The starting design was a 79-residue minibinder set against the addiction module toxin RelE from Candidatus Sungbacteria, or possibly one domain of that protein.

Target: MPARKIEWIEYSSKYTRSFRKLPRGIQEKAREREYIFMADAFDPRLKTHKLHGIFQGYWGYSVDNKYRVIFRFLNGSDALFFDIGLHPIYGGSE

Starting design: MEEYDVRLRIEARYLIGGRYRYMVRAEITSRRTKKTEEVAMQFISRGELSLEEVVEEALRRIRRKYGKIREVEVSYGLQ

Folding the sequences together gives this model.
């Protein structure tokens, strides 16, 4: 299957604030996973999947066992990163 | 028209399969609103690019989406 390359990422203010609060080791892992994501948004290591409910139209991928990025595809090879954080356990949507 | 200041950080270069992959991060600040947006981008090139060429390509992409750039600051990020 052809790779889904991402050439441009925009970060929401929510993403930026959430990223700054992450432990340093997770920040480093998140950057490593971004490079994987830009090479192929559907790389199996990311476990990229659609989200539902209040996040209809958004996607998630794994940074590690506990942390996820919430994003959506934009036009062409662009993506918007909406948030990053612990996999929600508090109910609602994912 | 809205004008921007840009801070670029060149984060990584990879050589894979005879092609060079460049990773660049930018903070783009509106001079009018003072708000800053963060973006990341990649370029794929057959030949190695100089620092100046990577910067010029990054700015070209930013101008396409944001328009006028007044000031540019460049740094080299740690990997």
């Amino acid at each position: 299957m052809p790779a889904r390359k991402i050439e441009w990422i925009e970060y929401s203010s929510k993403y930026t604030r959430s990223f700054r609060k992450l432990p340093r080791g997770i920040q480093e892992k998140a950057r490593e996973r971004e490079y994987i994501f830009m090479a192929d948004a559907f790389d199996p290591r990311l476990k990229t999947h659609k989200l539902h409910g209040i996040f209809q139209g958004y996607w998630g991928y794994s940074v590690d066992n506990k942390y996820r990025v919430i994003f959506r595809f934009l036009n062409g090879s662009d993506a918007l990163f909406f948030d990053i954080g612990l996999h929600p356990i508090y109910g609602g949507s994912e | 028209m809205e004008e921007y200041d840009v801070r670029l950080r060149i984060e990584a270069r990879y050589l894979i399969g005879g092609r060079y992959r460049y990773m660049v991060r930018a903070e783009i600040t509106s001079r009018r609103t003072k708000k800053t947006e963060e973006v990341a981008m990649q370029f794929i090139s057959r030949g190695e690019l100089s620092l100046e060429e990577v910067v010029e390509e990054a700015l070209r992409r930013i101008r396409r989406k944001y328009g006028k750039i007044r000031e540019v600051e460049v740094s080299y990020g740690l990997q």

All structures and effects on binding described here came from computer prediction, and none from laboratory measurement.

The binder's third strand lay alongside a target strand, with backbone hydrogen bonds running from binder Glu38, Ala40 and Gln42 to target Tyr11, Ile9 and Glu7, respectively. The binder's first two strands reached a target helix bearing Arg31, Glu34, Tyr35 and Met38, while its own helix covered target Trp8. Each variant carried one mutation in the binder and was compared with the template, the best design up to that point.

## Val39Phe

Val39, in the binder's third strand, rested against target Trp8 and Glu10. With phenylalanine there, predicted affinity fell far below the template's. The variant could not be placed reliably on the target. The aromatic ring was probably too bulky for the space that valine filled beside the paired strands.

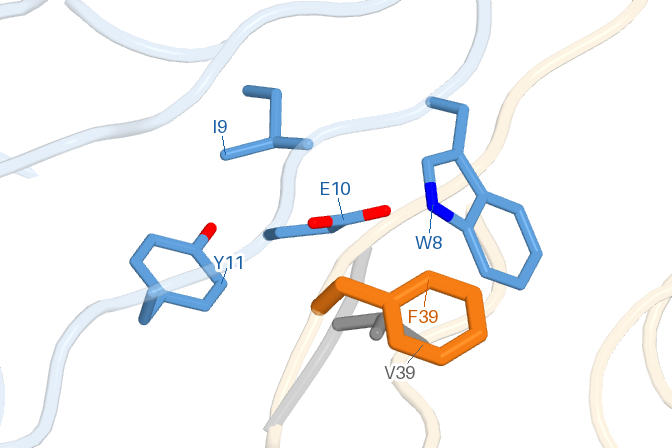
Val39Phe overlaid on the template's pose, with the old side chain in gray, the new one in orange, and target Trp8, Ile9, Glu10 and Tyr11 in blue. Each close-up shows one of several predicted models, with close polar atoms joined by dashes; the description keeps to bonds found in a majority of the models.

## Arg61Lys

Arg61, in the binder's helix, leaned on target Trp8. The lysine variant was predicted to bind less strongly than the template. Lysine kept the positive charge but only grazed Trp8, which suggested that contact with the ring mattered more here than charge.

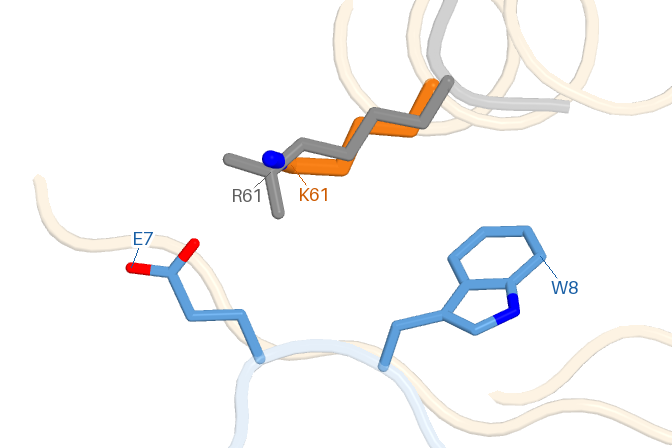
Arg61Lys near target Glu7 and Trp8.

## Arg25Thr

From the binder's second strand, Arg25 hydrogen-bonded to target Tyr11, formed a salt bridge with target Glu34, and lay against target Arg31 despite their like charges. Introducing threonine gave much looser binding in the model. No dependable binding arrangement emerged. Short and uncharged, threonine presumably could neither span the gap nor complement Glu34.

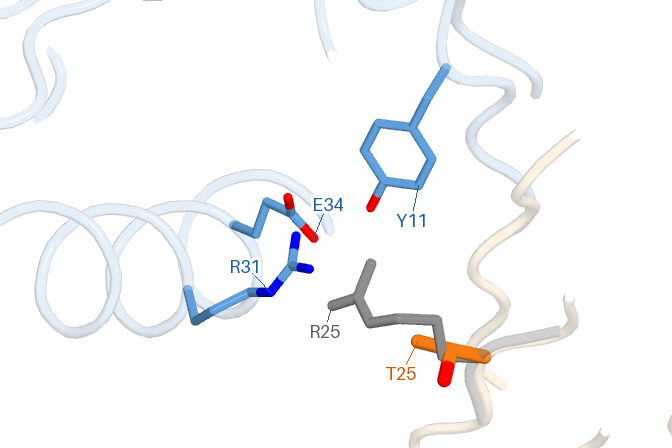
Arg25Thr overlaid on the template's pose, with target Tyr11, Arg31 and Glu34.

## Arg21Phe

Arg21, also in the binder's second strand, donated a hydrogen bond to the backbone of target Tyr35. On its replacement by phenylalanine, computed affinity diminished. The ring found no lasting contact with the target, although binder Ile44 now met target Lys5. Phenylalanine may have added bulk at this edge while offering no polar group in return.

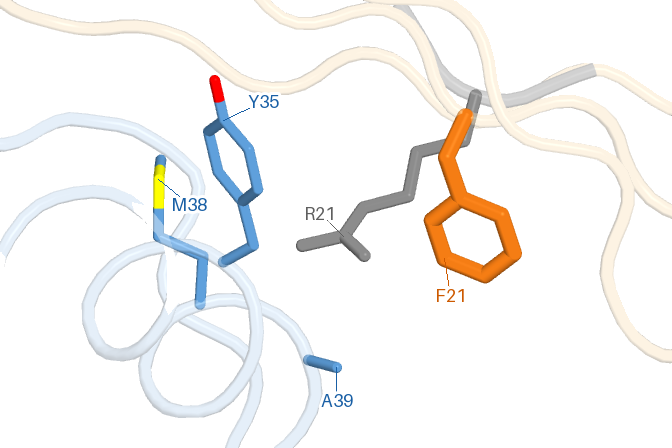
Arg21Phe near target Tyr35, Met38 and Ala39.

## Ala40Pro

Binder Ala40 sat in the middle of the strand pairing, bonded backbone to backbone with target Ile9 and touching target Tyr11. The proline variant was predicted to bind far more weakly than the template. Its position on the target was left uncertain. Proline lacks an amide hydrogen and fits poorly within a sheet, so it probably disrupted the pairing.

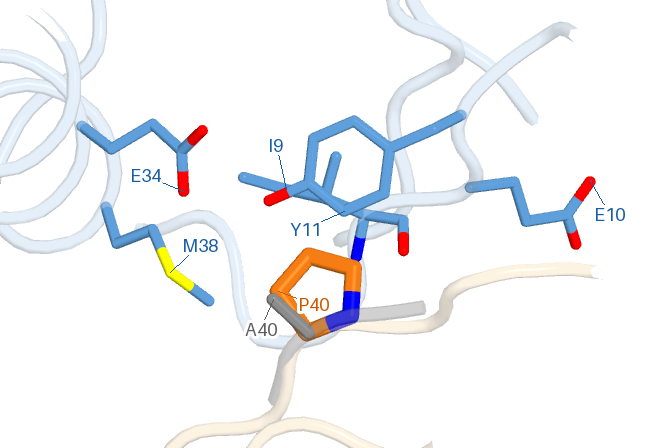
Ala40Pro overlaid on the template's pose, with target Ile9, Tyr11, Glu34 and Met38.

## Ala40Gln

The same alanine, beside target Ile9 and Tyr11, was next changed to glutamine. This mutation led to much looser predicted binding. Again there was no trustworthy model of the complex. Glutamine can make normal backbone hydrogen bonds, so the likely fault was its size, and the position seemed to need both an ordinary backbone and a small side chain.

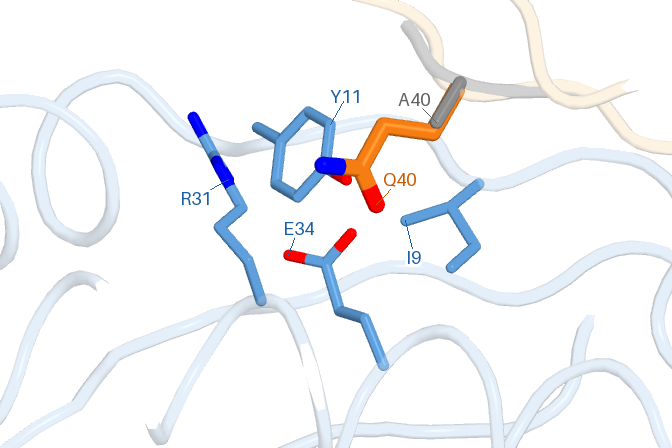
Ala40Gln overlaid on the template's pose, with target Ile9, Tyr11, Arg31 and Glu34.

## Glu37Ser

Glu37 belonged to the binder's third strand but had no persistent contact with the target. With serine in its place, predicted affinity improved, and the variant became the template. Serine made no regular contact either, so the contacts did not explain the gain. An indirect effect of removing a negative charge next to the paired segment was one possibility.

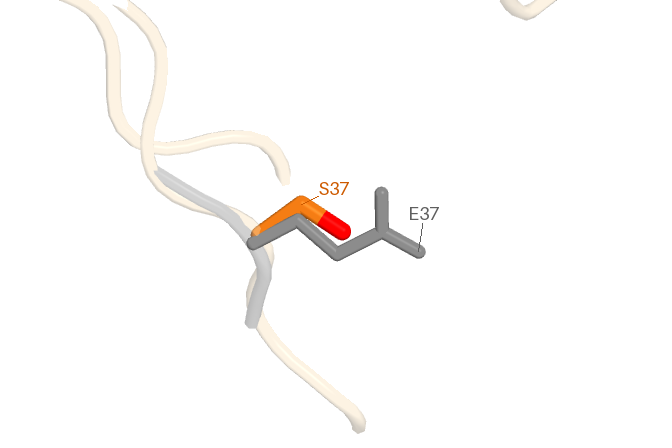
Glu37Ser, with no target residue close enough to be drawn.

## Arg61Asn

Binder Arg61, still against target Trp8, was changed to asparagine. The variant was predicted to bind about as strongly as the template and was not adopted. Asparagine maintained the contact with Trp8. Elsewhere, binder Tyr66 gained a hydrogen bond to target Glu10, and binder Tyr14 lost touch with target Tyr35. Position 61 apparently did not require a positive charge.

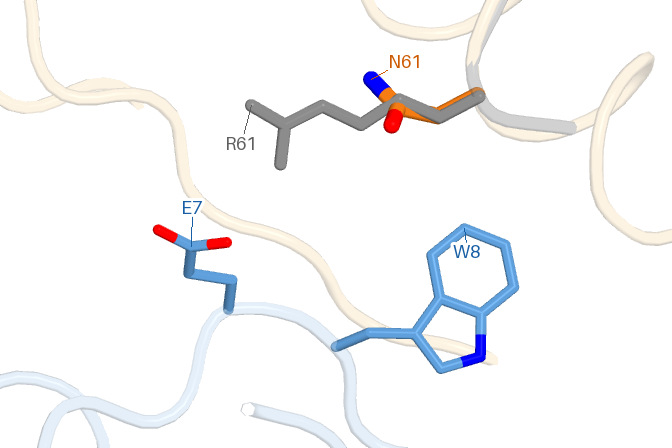
Arg61Asn near target Glu7 and Trp8.

## Arg21Ser

Binder Arg21, which hydrogen-bonded to the backbone of target Tyr35, was shortened to serine. The model showed tighter binding, and this variant, which also carried Ser37, became the template.

Serine only brushed Tyr35, but binder Arg13 now lay against that ring and formed a salt bridge with target Glu32. Lost in the exchange were binder Tyr14's contact with target Tyr35, binder Glu38's salt bridge with target Arg31, and binder Gln42's hydrogen bond to the backbone of target Ile6. A small residue may have let the first strand settle differently against the target helix, as the bulkier arginine and phenylalanine had not.

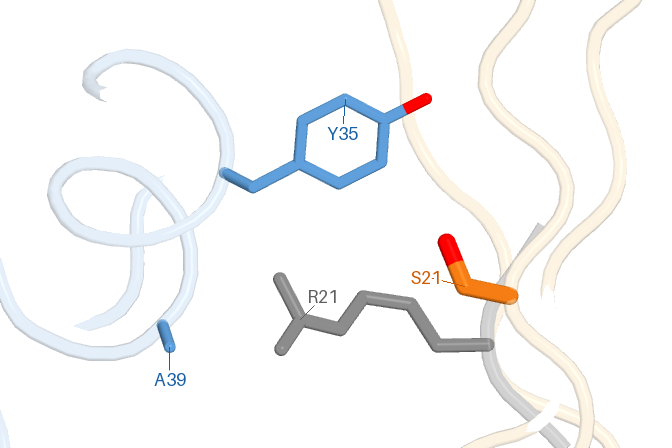
Arg21Ser near target Tyr35 and Ala39.

## Ser21Lys

The binder's new Ser21, in light contact with target Tyr35, was then replaced by lysine. Predicted affinity dropped below the template's. Lysine merely skimmed target Tyr35 and Ala39, and the salt bridge from binder Arg13 to target Glu32 disappeared. Binder Glu38 regained its bridge to target Arg31, and binder Gln42 bonded to the backbones of target Ile6 and Met38, but these gains evidently did not compensate. The result supported the idea that a small residue here helped Arg13 engage.

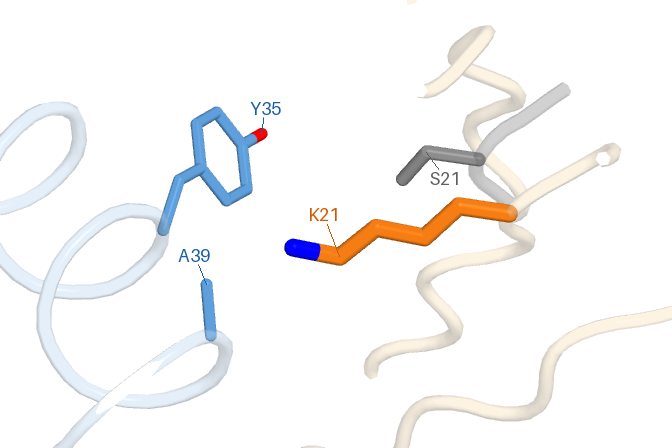
Ser21Lys near target Tyr35 and Ala39.

## Tyr66Ala

Tyr66 was one of the binder residues clustered around target Trp8. The alanine variant was expected to bind less strongly than the template. Alanine no longer held contact with the target, and the loss of aromatic cover for the tryptophan was the likely cost.

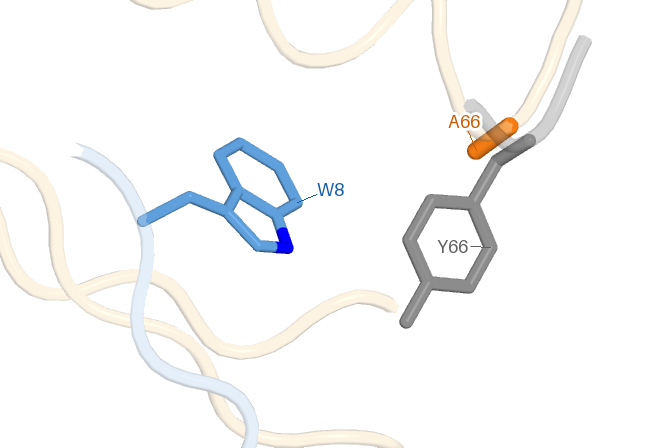
Tyr66Ala near target Trp8.

## Arg9Glu

Arg9, in the binder's first strand, had no regular partner on the target. Introducing glutamate left predicted binding about steady, and the template was kept. Glutamate likewise stayed clear of the target, which probably explained why even a charge reversal was tolerated.

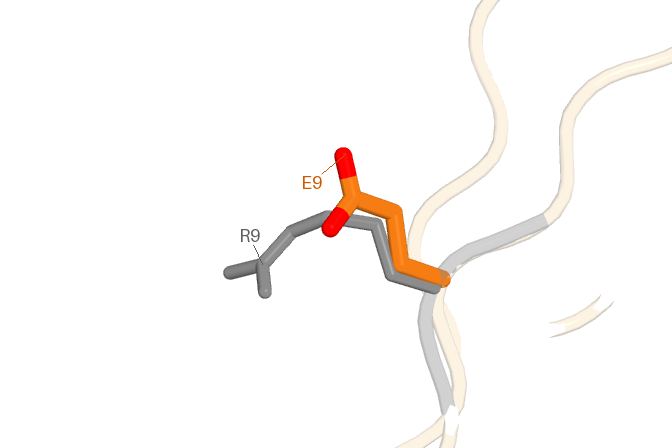
Arg9Glu, with no target residue within drawing range.

## Lys65Arg

Lys65, in the binder's helix, lay along target Trp8 and formed a salt bridge with target Asp78. With arginine substituted, computed affinity was essentially retained, and the template did not change. Arginine preserved both interactions. Either long, positive side chain seemed able to cover the ring and still reach the carboxylate.

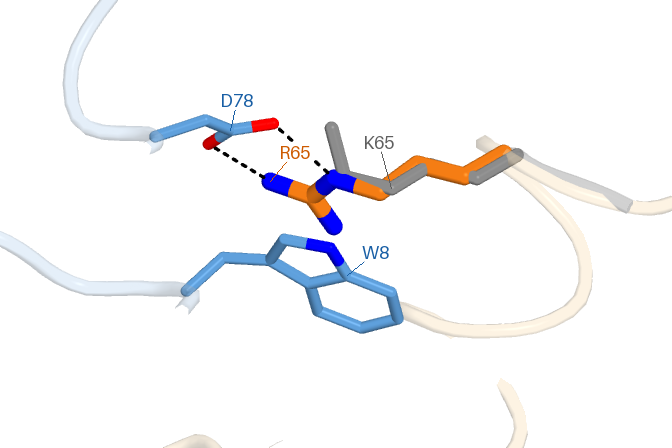
Lys65Arg with target Trp8 and Asp78.

## Glu38Tyr

In the current template, binder Glu38 paired through its backbone with target Tyr11 and touched that ring, while also making a hydrogen bond to target Thr16 and a salt bridge with target Arg20. The tyrosine variant was predicted to bind about as well as the template and was not carried forward. Tyrosine kept both interactions with Tyr11, rested against Thr16 and hydrogen-bonded to Arg20. These new contacts plausibly offset the lost charge pair.

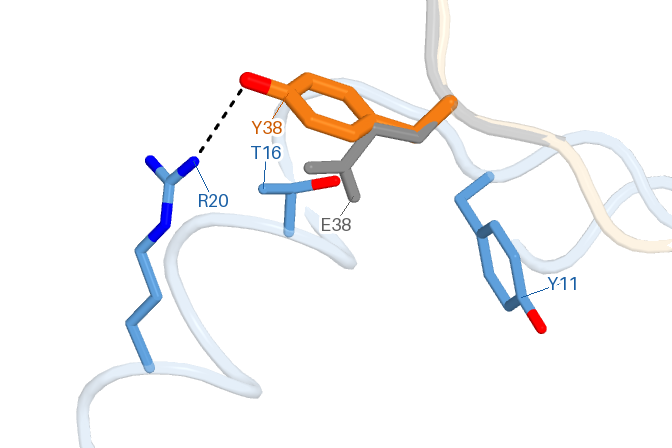
Glu38Tyr with target Tyr11, Thr16 and Arg20.

## Arg61Val

By this stage, binder Arg61 made only glancing contact with target Glu7 and Trp8. Introducing valine gave roughly unchanged binding in the prediction, so arginine stayed. Valine sat against Trp8. Like asparagine, it kept contact with the ring without a charge, whereas lysine had drawn away, although such a loosely engaged position allowed no firm rule.

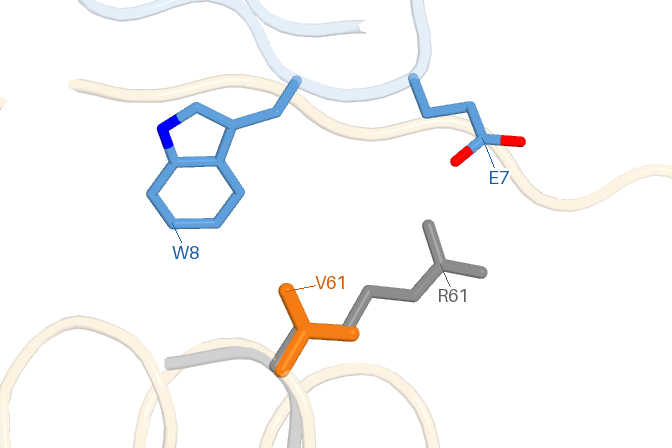
Arg61Val near target Glu7 and Trp8.

## Lys65Leu

Binder Lys65, which touched target Trp8 and bridged to target Asp78, was changed to leucine. Modelled affinity declined relative to the template. Leucine still met Trp8 but could not form the salt bridge, and neighboring binder Tyr66 lost its contact with the tryptophan. Since arginine had been tolerated, the position appeared to need length and positive charge as well as nonpolar surface.

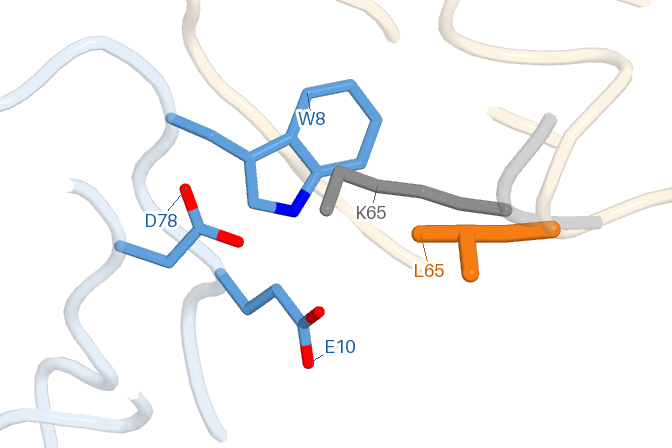
Lys65Leu with target Trp8, Glu10 and Asp78.

## Val39Met

Binder Val39, against target Trp8 and Glu10, was replaced by methionine. The variant was predicted to bind more weakly than the template. Methionine touched Trp8 but not Glu10. Binder Glu38 also lost its hydrogen bond to target Thr16, and binder Tyr66 parted from Trp8. A larger side chain again seemed to crowd the site, with flexible methionine perhaps easier to accommodate than rigid phenylalanine.

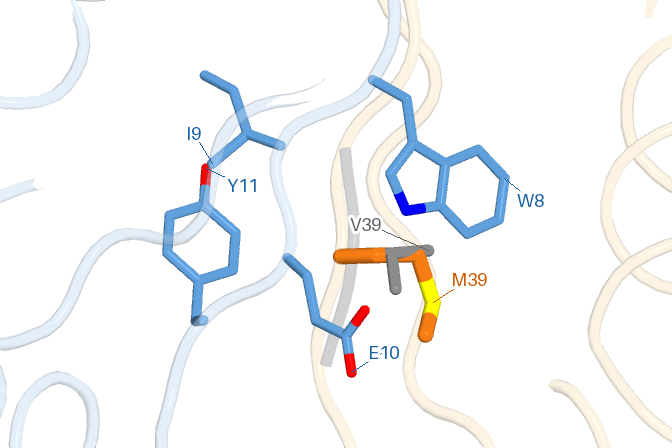
Val39Met with target Trp8, Ile9, Glu10 and Tyr11.

## The resulting design and its target

The best design carried Glu37Ser and Arg21Ser. It was predicted to bind better than the starting design, and its interface was modelled with confidence.

Final design: MEEYDVRLRIEARYLIGGRYSYMVRAEITSRRTKKTSEVAMQFISRGELSLEEVVEEALRRIRRKYGKIREVEVSYGLQ

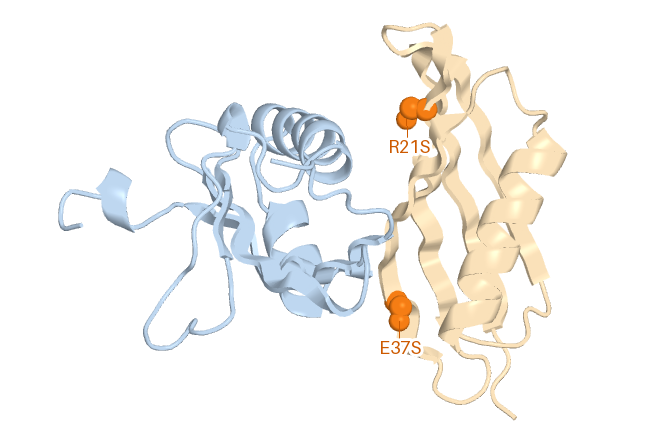
The whole final complex, with the target in pale blue, the binder in pale orange, and the side chains that differ from the start as orange spheres.

The predictions favored a binder that paired its strand with target Ile9 and Tyr11, using compact valine at position 39 and small alanine at 40. Larger residues at either position, or proline at 40, were disfavored, whereas binder position 38 accepted glutamate or tyrosine toward target Thr16 and Arg20.

Around target Trp8, the modelled interface relied on binder Val39, Met41, Ile62, Lys65 and Tyr66. The predictions favored keeping the aromatic ring at 66 and having lysine or arginine at 65 to reach target Asp78. Position 61 tolerated asparagine and valine, though lysine fared worse.

Along the target helix, they favored keeping the long, positive Arg25 opposite target Glu34, while binder Glu11, Met23 and Gln42 met target Tyr35 or Met38. Serine was preferred at binder position 21, with Arg13 reaching target Glu32 and Tyr35, and also at 37, for reasons that remained unclear. The changes most to be avoided, by these predictions, were those that crowded or broke the strand pairing or removed Arg25.